Student: An aspartate in a loop of our target, arabinose 5-phosphate isomerase KpsF, sits among several side chains of a designed nanobody. How do mutations change this interface?

The target sequence is: MRLRDLMTRDLPSAAPDDTIGEAARKMVAGDVKALPVCAEGRLVGILTDWDVTRAVAASASPTTEPVARWMSEQPVAAPPDALLTDASELMAQYQIHHLPVVRDGMVEGMVHLDVDWNRLGEAGMPAPSFQSRI

The starting nanobody is: QVQLQESGGGLVQAGGSLRLSCAASGSISGIDNAGWYRQAPGKQRELVAHSTSDGTTNYADSVKGRFTISRDNAKNTVYLQMNSLKPEDTAVYYCNALIEIVIDVLVLYWGQGTQVTVSS

Backbone model:
């Protein structure tokens, strides 16, 4: 099974110059905990609800602070043809719950894993459950 | 350890030319999408040009016809040829690339930036 068969295709994204408030509203409206950050459709970062929480904790203004300041600038990603089992290992290795699926820099979808990495490390690497929406 | 390093920036007169280079170093299997971005003081980083792995290119409207992105896959290097430079092109220029570090594992990397200053 390949990532293109499981990924959520119709999800919100953020622009680097969006405010963190705008990004938070996109997360709530789309019922997602992470947004790929894109410049003209091309992946330039990832913003999570934890990143928004860090911004709030640092007293960043939700109406002026840009996503670019708070996003992760080195996201890990995988191509649509990647195997589900390989993607599960990748996400365990990097301890991530959200994986952008990209082709030539264009975000085609996202995969979300709700997996307890501590238990996977002890029991080996079973295929985790995937959600088609994140 | 993978790194991107820009070079080729500097001071140039309006109408002049510069060529920027972005060299990828470290253990990599290949470069997927690569792009050039710029950030002027007080502005957000904006896309200038990008190149896909198959050689498809795209440009911001403000630089079309003046700038050319190219790549040398044997050297893991991406270039930006900048002609007919204008004062509004003054910015720090950053490259980024999705680097395949092992099969089916892509990581986005950014360079540290190189200053381009165009005087009138």
């Amino acid at each position: 099974m390949r990532l293109r068969d499981l990924m959520t295709r119709d999800l919100p994204s953020a622009a680097p110059d969006d405010t963190i408030g705008e990004a938070a509203r996109k997360m709530v409206a789309g019922d997602v905990k992470a947004l790929p950050v894109c410049a003209e459709g091309r992946l330039v970062g990832i913003l999570t609800d934890w990143d928004v929480t860090r911004a709030v904790a640092a007293s960043a203004s939700p109406t002026t602070e840009p996503v670019a300041r708070w996003m992760s600038e080195q996201p890990v990603a995988a191509p649509p043809d990647a195997l589900l089992t390989d993607a599960s290992e990748l996400m365990a290795q990097y301890q991530i719950h959200h994986l952008p699926v990209v082709r030539d820099g264009m975000v085609e979808g996202m995969v979300h894993l709700d997996v307890d990495w501590n238990r996977l490390g002890e029991a080996g690497m079973p295929a985790p459950s995937f959600q088609s929406r994140i | 350890q993978v790194q991107l390093q820009e070079s080729g920036g500097g001071l140039v007169q309006a109408g002049g030319s510069l060529r920027l280079s972005c060299a990828a170093s470290g253990s990599i299997s290949g470069i997927d999408n690569a792009g050039w971005y710029r950030q002027a003081p007080g502005k957000q980083r904006e896309l200038v040009a990008h190149s896909t792995s198959d050689g498809t290119t795209n440009y911001a409207d403000s630089v079309k016809g003046r700038f050319t992105i190219s790549r040398d896959n044997a050297k893991n290097t991406v270039y930006l040829q900048m002609n007919s430079l204008k004062p509004e092109d003054t910015a720090v220029y950053y490259c980024n690339a999705l680097i395949e570090i092992v099969i089916d594992v892509l990581v986005l990397y950014w360079g540290q930036g190189t200053q381009v200053t165009v005087s009138s």

Tutor: That is target Asp104, which faces CDR1 and CDR2, while CDR3 pairs its backbone with target Pro75 and Ala77. Numbering is sequential along each chain, so the binder has its own Asp104. Every structure and binding outcome here is computed, not measured. Each mutant is compared with the parent sequence, the best design so far.

Student: What does Asp32His + His50Gln + Ile101Asn + Asp104Thr do to the binder?

Tutor: Predicted affinity is far lower. In the parent, Asp32 hydrogen-bonds to the backbone of target Asp104 and Gly105, and His50 to target Arg42. The mutant has no reliable placement, so the cause is unresolved.

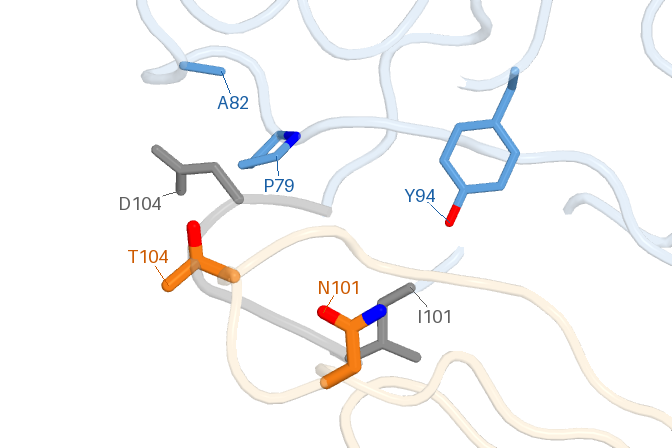
Asp104Thr and Ile101Asn overlaid on the parent pose, with old side chains gray, new ones orange, and target Pro79, Ala82 and Tyr94 blue. The close-ups each come from a single predicted structure, whose polar contacts are dashed; the description keeps to bonds found in a majority of the models.

Student: And Asp32Glu + Ser53Asn + Leu108Tyr + Tyr109Arg?

Tutor: It ranks far lower, and its position is uncertain. The parent's Leu108 rests against target Val44 and Pro75, where tyrosine may be too bulky.

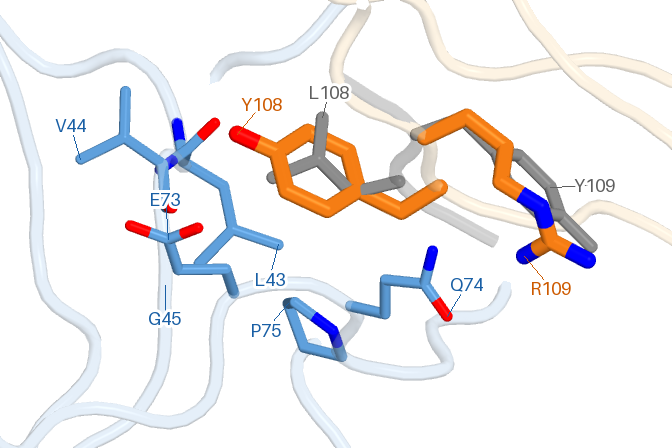
Leu108Tyr and Tyr109Arg overlaid near target Val44, Gln74 and Pro75.

Student: What about Asp32Asn + Leu106Trp + Leu108Glu + Tyr109His?

Tutor: This comes out far behind in the prediction, without a dependable structure. Both leucines lie in the paired stretch of CDR3, and glutamate would bring charge to a nonpolar contact.

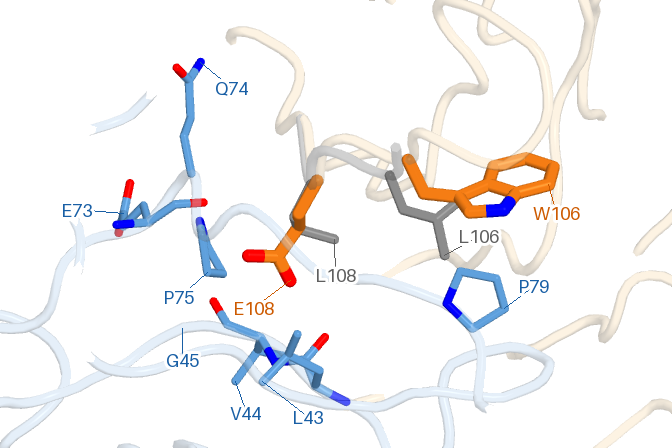
Leu106Trp and Leu108Glu overlaid near target Val44, Pro75 and Pro79.

Student: Asn33Phe + Ser53Gly + Asp104Glu + Leu108Ala?

Tutor: Predicted affinity decreases sharply. The new contacts are unclear, but glycine removes the hydroxyl that bonds to target Asp104, and alanine offers less surface to target Val44.

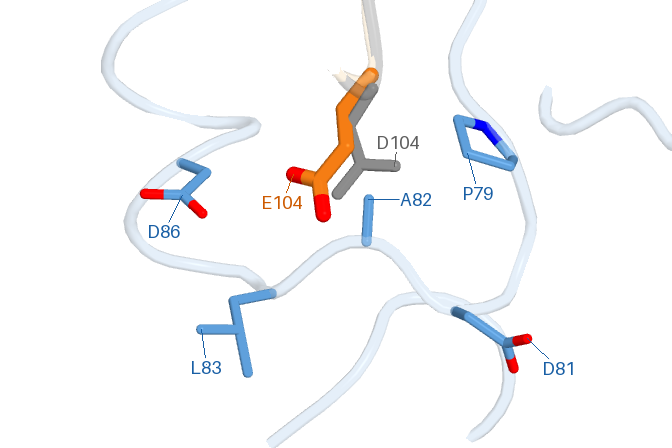
Asp104Glu beside target Pro79, Ala82 and Asp86.

Student: How does Thr52Asn + Asp104Thr fare?

Tutor: It ranks lower. In CDR2, Asn52 still touches target Asp104. In CDR3, Thr104 sheds a negative charge near target Asp86 but only grazes target Pro79 and Ala82, where aspartate packs. Binder Asn33 also loses target Gly105, so lost packing may outweigh the relief.

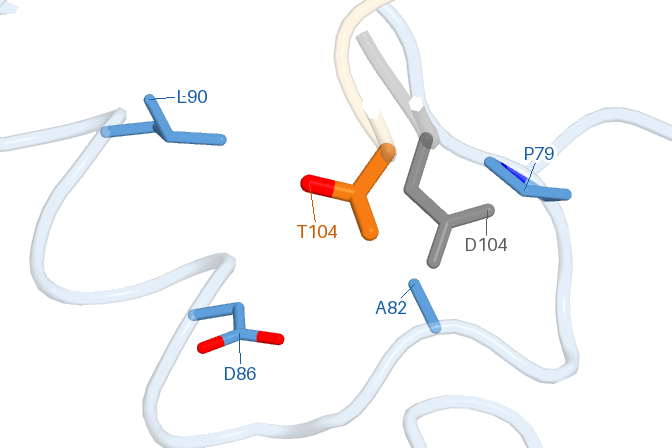
Asp104Thr beside target Pro79, Ala82 and Asp86.

Student: Ser53Arg + Asp104Ser + Leu106Phe + Leu108Tyr?

Tutor: Predicted affinity is much lower, and no clear pose emerges. Two aromatic rings might disturb the backbone pairing with target Pro75 and Ala77, though the other mutations could also matter.

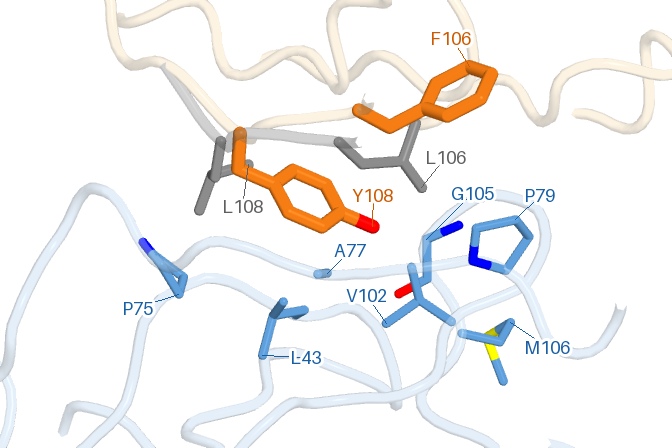
Leu106Phe and Leu108Tyr overlaid near target Pro75, Ala77 and Pro79.

Student: What about Asn33Ser + Thr52Asn?

Tutor: Predicted affinity increases greatly, and this becomes the parent sequence. Where Asn33 only touches the target loop, Ser33 in CDR1 hydrogen-bonds to the backbone of target Gly105. Asn52 stays against target Asp104, and binder Asn58 gains a hydrogen bond to target Arg42. The smaller serine may let the loop settle closer, but neither mutation appears alone.

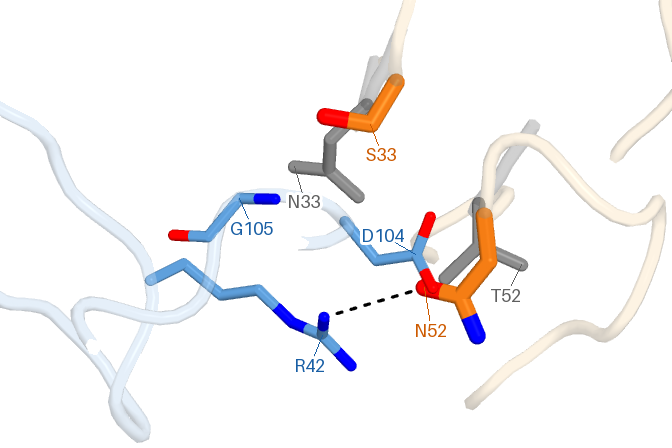
Asn33Ser and Thr52Asn beside target Arg42, Asp104 and Gly105.

Student: And Ile103Arg + Asp104Ile?

Tutor: It comes out ahead in the prediction, and both mutations are kept. Ile103 has no stable partner, whereas Arg103 forms a salt bridge with target Asp86. Ile104 lies against target Ala82, Asp86 and Leu90, and binder Ile101 now packs against target Tyr94. Repulsion plausibly gives way to attraction and nonpolar packing.

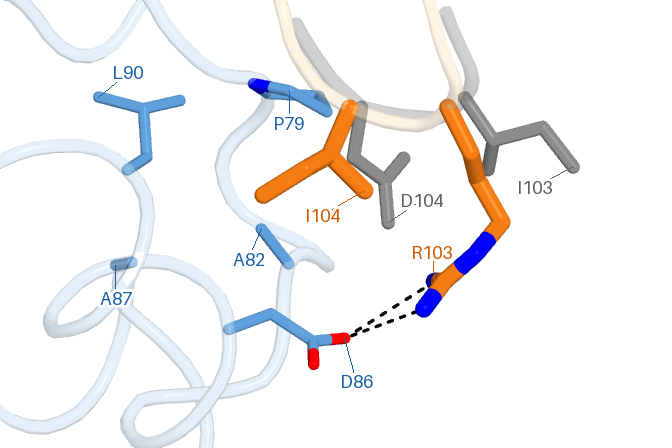
Ile103Arg and Asp104Ile beside target Ala82, Asp86 and Leu90.

Student: Ser53Ala + Ile104Gly?

Tutor: Predicted affinity decreases. Ala53 keeps the backbone hydrogen bond to target Asp104 but loses the side-chain one. Gly104 gives up isoleucine's packing, and binder Val105 loses target Tyr94. Either mutation could be responsible.

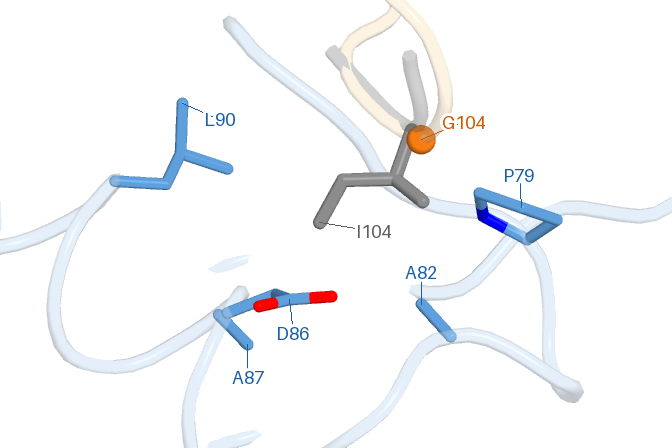
Ile104Gly beside target Ala82, Asp86 and Leu90.

Student: What does Ser33Arg + His50Asn do?

Tutor: It ranks far lower, with no trustworthy pose. Both parent residues hydrogen-bond to the target loop's backbone, and arginine may be too long to replace serine there.

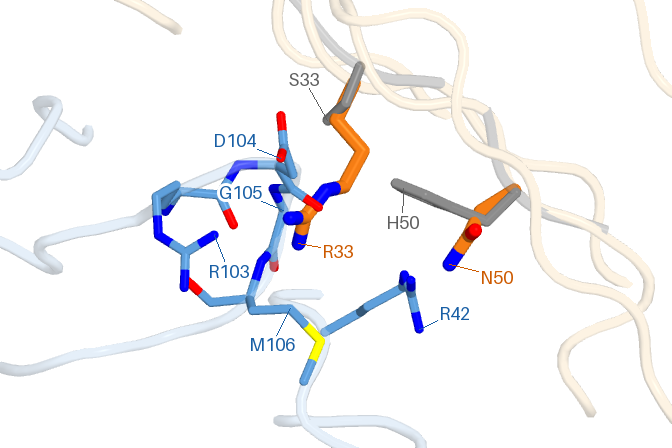
Ser33Arg and His50Asn overlaid near target Arg42, Asp104 and Gly105.

Student: His50Asn + Asn52Tyr + Val105Met + Leu106Tyr?

Tutor: Predicted affinity is far lower. Tyr52, Met105 and Tyr106 preserve the old contacts, and Met105 adds target Val76. However, Asn50 lacks histidine's hydrogen bonds to target Arg42 and Asp104, while binder Asn58 loses its bond and Ile101 its packing. Those losses may explain the drop.

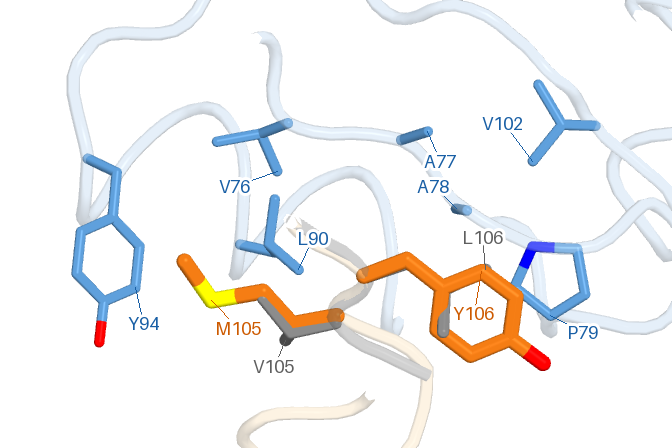
Val105Met and Leu106Tyr beside target Val76, Ala77 and Tyr94.

Student: And Val105Arg + Leu106Val?

Tutor: This falls far behind in the prediction and cannot be placed reliably. Binder Val105 sits against target Leu90 and Tyr94, a hydrophobic patch that probably resists a charge.

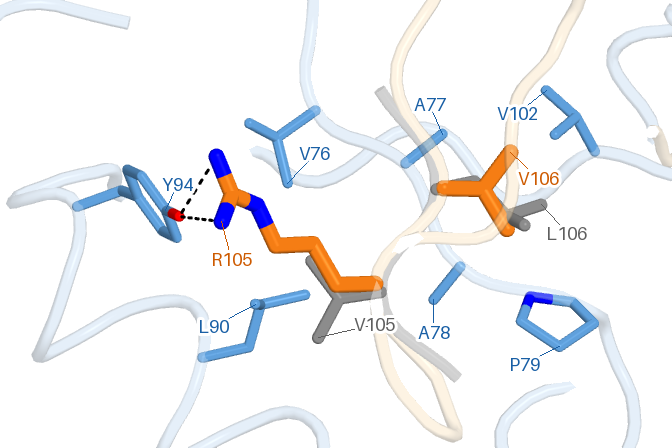
Val105Arg and Leu106Val beside target Ala77, Leu90 and Tyr94.

Student: Leu108Asn + Tyr109Phe?

Tutor: Predicted affinity decreases steeply. Asn108 loses leucine's packing with target Val44 and Pro75, and its backbone bonds to target Gln74 instead of Pro75. Phe109 only brushes Gln74, which tyrosine leans on. Binder Tyr37, His50 and Asn58 lose contacts too, suggesting a wider shift.

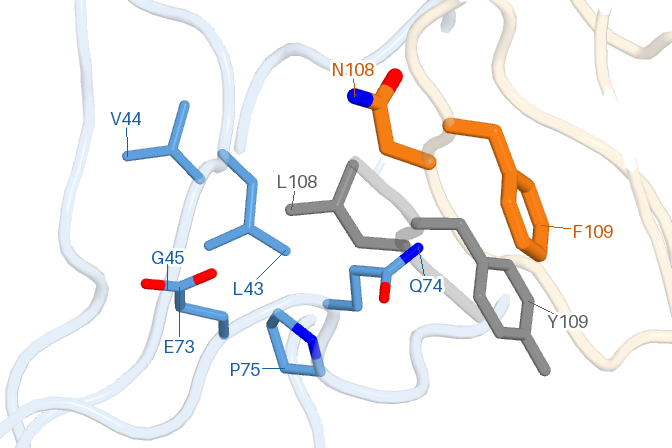
Leu108Asn and Tyr109Phe beside target Val44, Gln74 and Pro75.

Student: How about Asp32Glu + Asn52Arg + Arg103Leu + Val105Thr?

Tutor: It ranks much lower. Its geometry is uncertain, but leucine cannot keep the salt bridge to target Asp86, and threonine would put a hydroxyl by target Leu90.

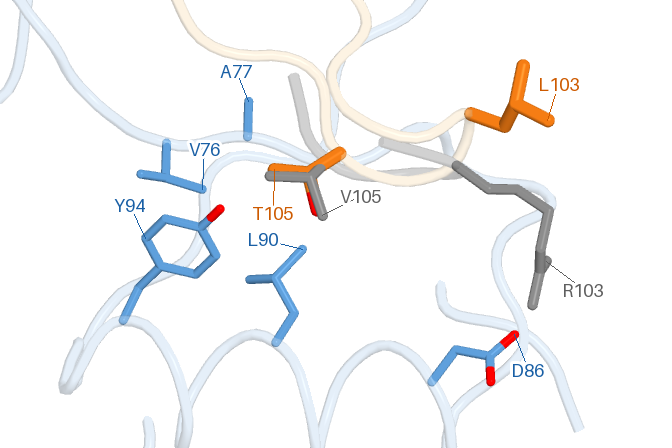
Arg103Leu and Val105Thr overlaid near target Asp86, Leu90 and Tyr94.

Student: Asp32Ile + Asp54Trp + Ile104Leu + Leu108Lys?

Tutor: Predicted affinity is far lower, with no settled pose. Two negative charges near target Asp104 disappear, but any benefit may be swamped by lysine facing target Val44, or by tryptophan's bulk.

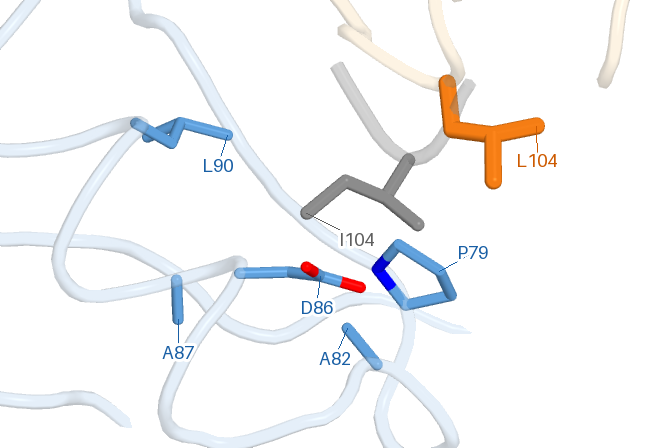
Ile104Leu overlaid near target Ala82, Asp86 and Leu90.

Student: And Asp32Val + His50Phe + Asn52Ser + Val107Asp?

Tutor: It comes out far behind in the prediction, and its contacts cannot be assigned. Binder Val107 touches target Gln74, and aspartate may suit that extended stretch of CDR3 poorly.

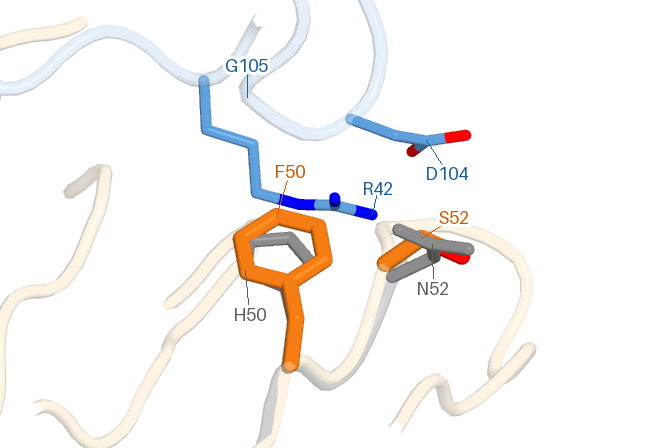
His50Phe and Asn52Ser overlaid near target Arg42, Asp104 and Gly105.

Student: Ile28Ser + His50Phe + Leu98Phe + Val105Leu?

Tutor: Predicted affinity is higher, making this the parent sequence. Phe50 trades histidine's hydrogen bonds for packing against target Arg42 and Asp104, so phenylalanine is tolerated in this company. Phe98 meets target Leu43 and Gly105, where leucine meets target Val102. Leu105 keeps target Leu90 and Tyr94 and adds Val76, while position 28 has no steady contact either way. Binder Ile101 and Leu106 lose some packing, but Ile104 gains target Ala87. Better filling of nonpolar surface is a plausible cause, though no single mutation can take the credit.

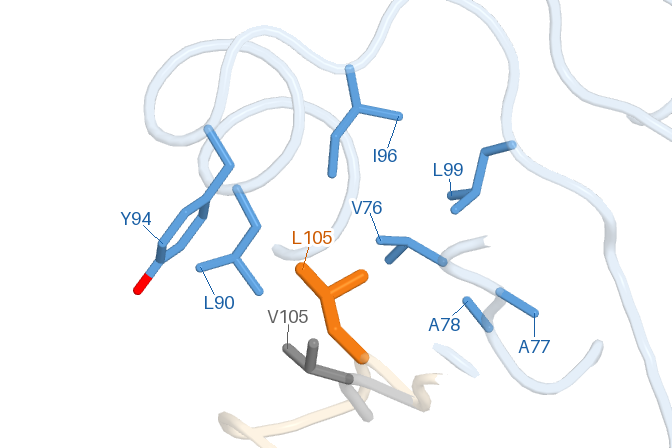
Val105Leu beside target Val76, Leu90 and Tyr94.

Student: Which design ranks highest overall?

Tutor: That mutant, with this sequence: QVQLQESGGGLVQAGGSLRLSCAASGSSSGIDSAGWYRQAPGKQRELVAFSNSDGTTNYADSVKGRFTISRDNAKNTVYLQMNSLKPEDTAVYYCNAFIEIVRILLVLYWGQGTQVTVSS

It carries Ile28Ser + Asn33Ser + His50Phe + Thr52Asn + Leu98Phe + Ile103Arg + Asp104Ile + Val105Leu. Its predicted affinity is far higher than the starting design's, and its interface is modelled with confidence.

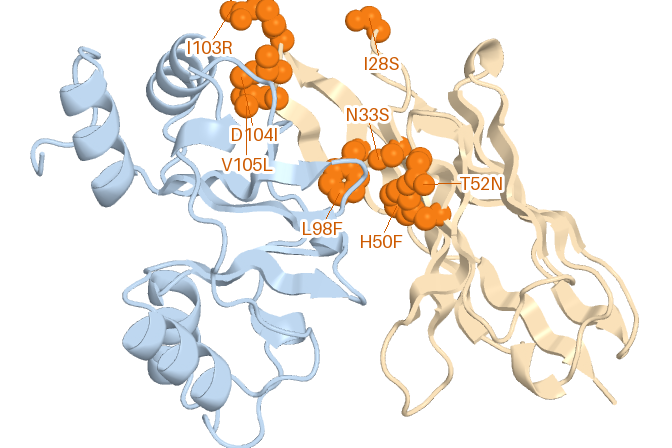
The final complex, with the target pale blue, the binder pale orange and side chains that differ from the start as orange spheres.

Student: What does this target want from a binder?

Tutor: The predictions favor a CDR3 whose Leu106 and Leu108 pair with the backbone of target Ala77 and Pro75. They favor aliphatic side chains at binder positions 104 and 105 over the target helix around Leu90, with arginine at 103 opposite target Asp86. Around target Asp104 and Arg42, they favor the binder's small polar Ser33, Asn52 and Ser53, alongside phenylalanines at 50 and 98. They disfavor replacing binder Leu106 or Leu108, polar or charged residues at 105, bulk at 33 and glycine at 104, although each lesson comes from mutations made in combination.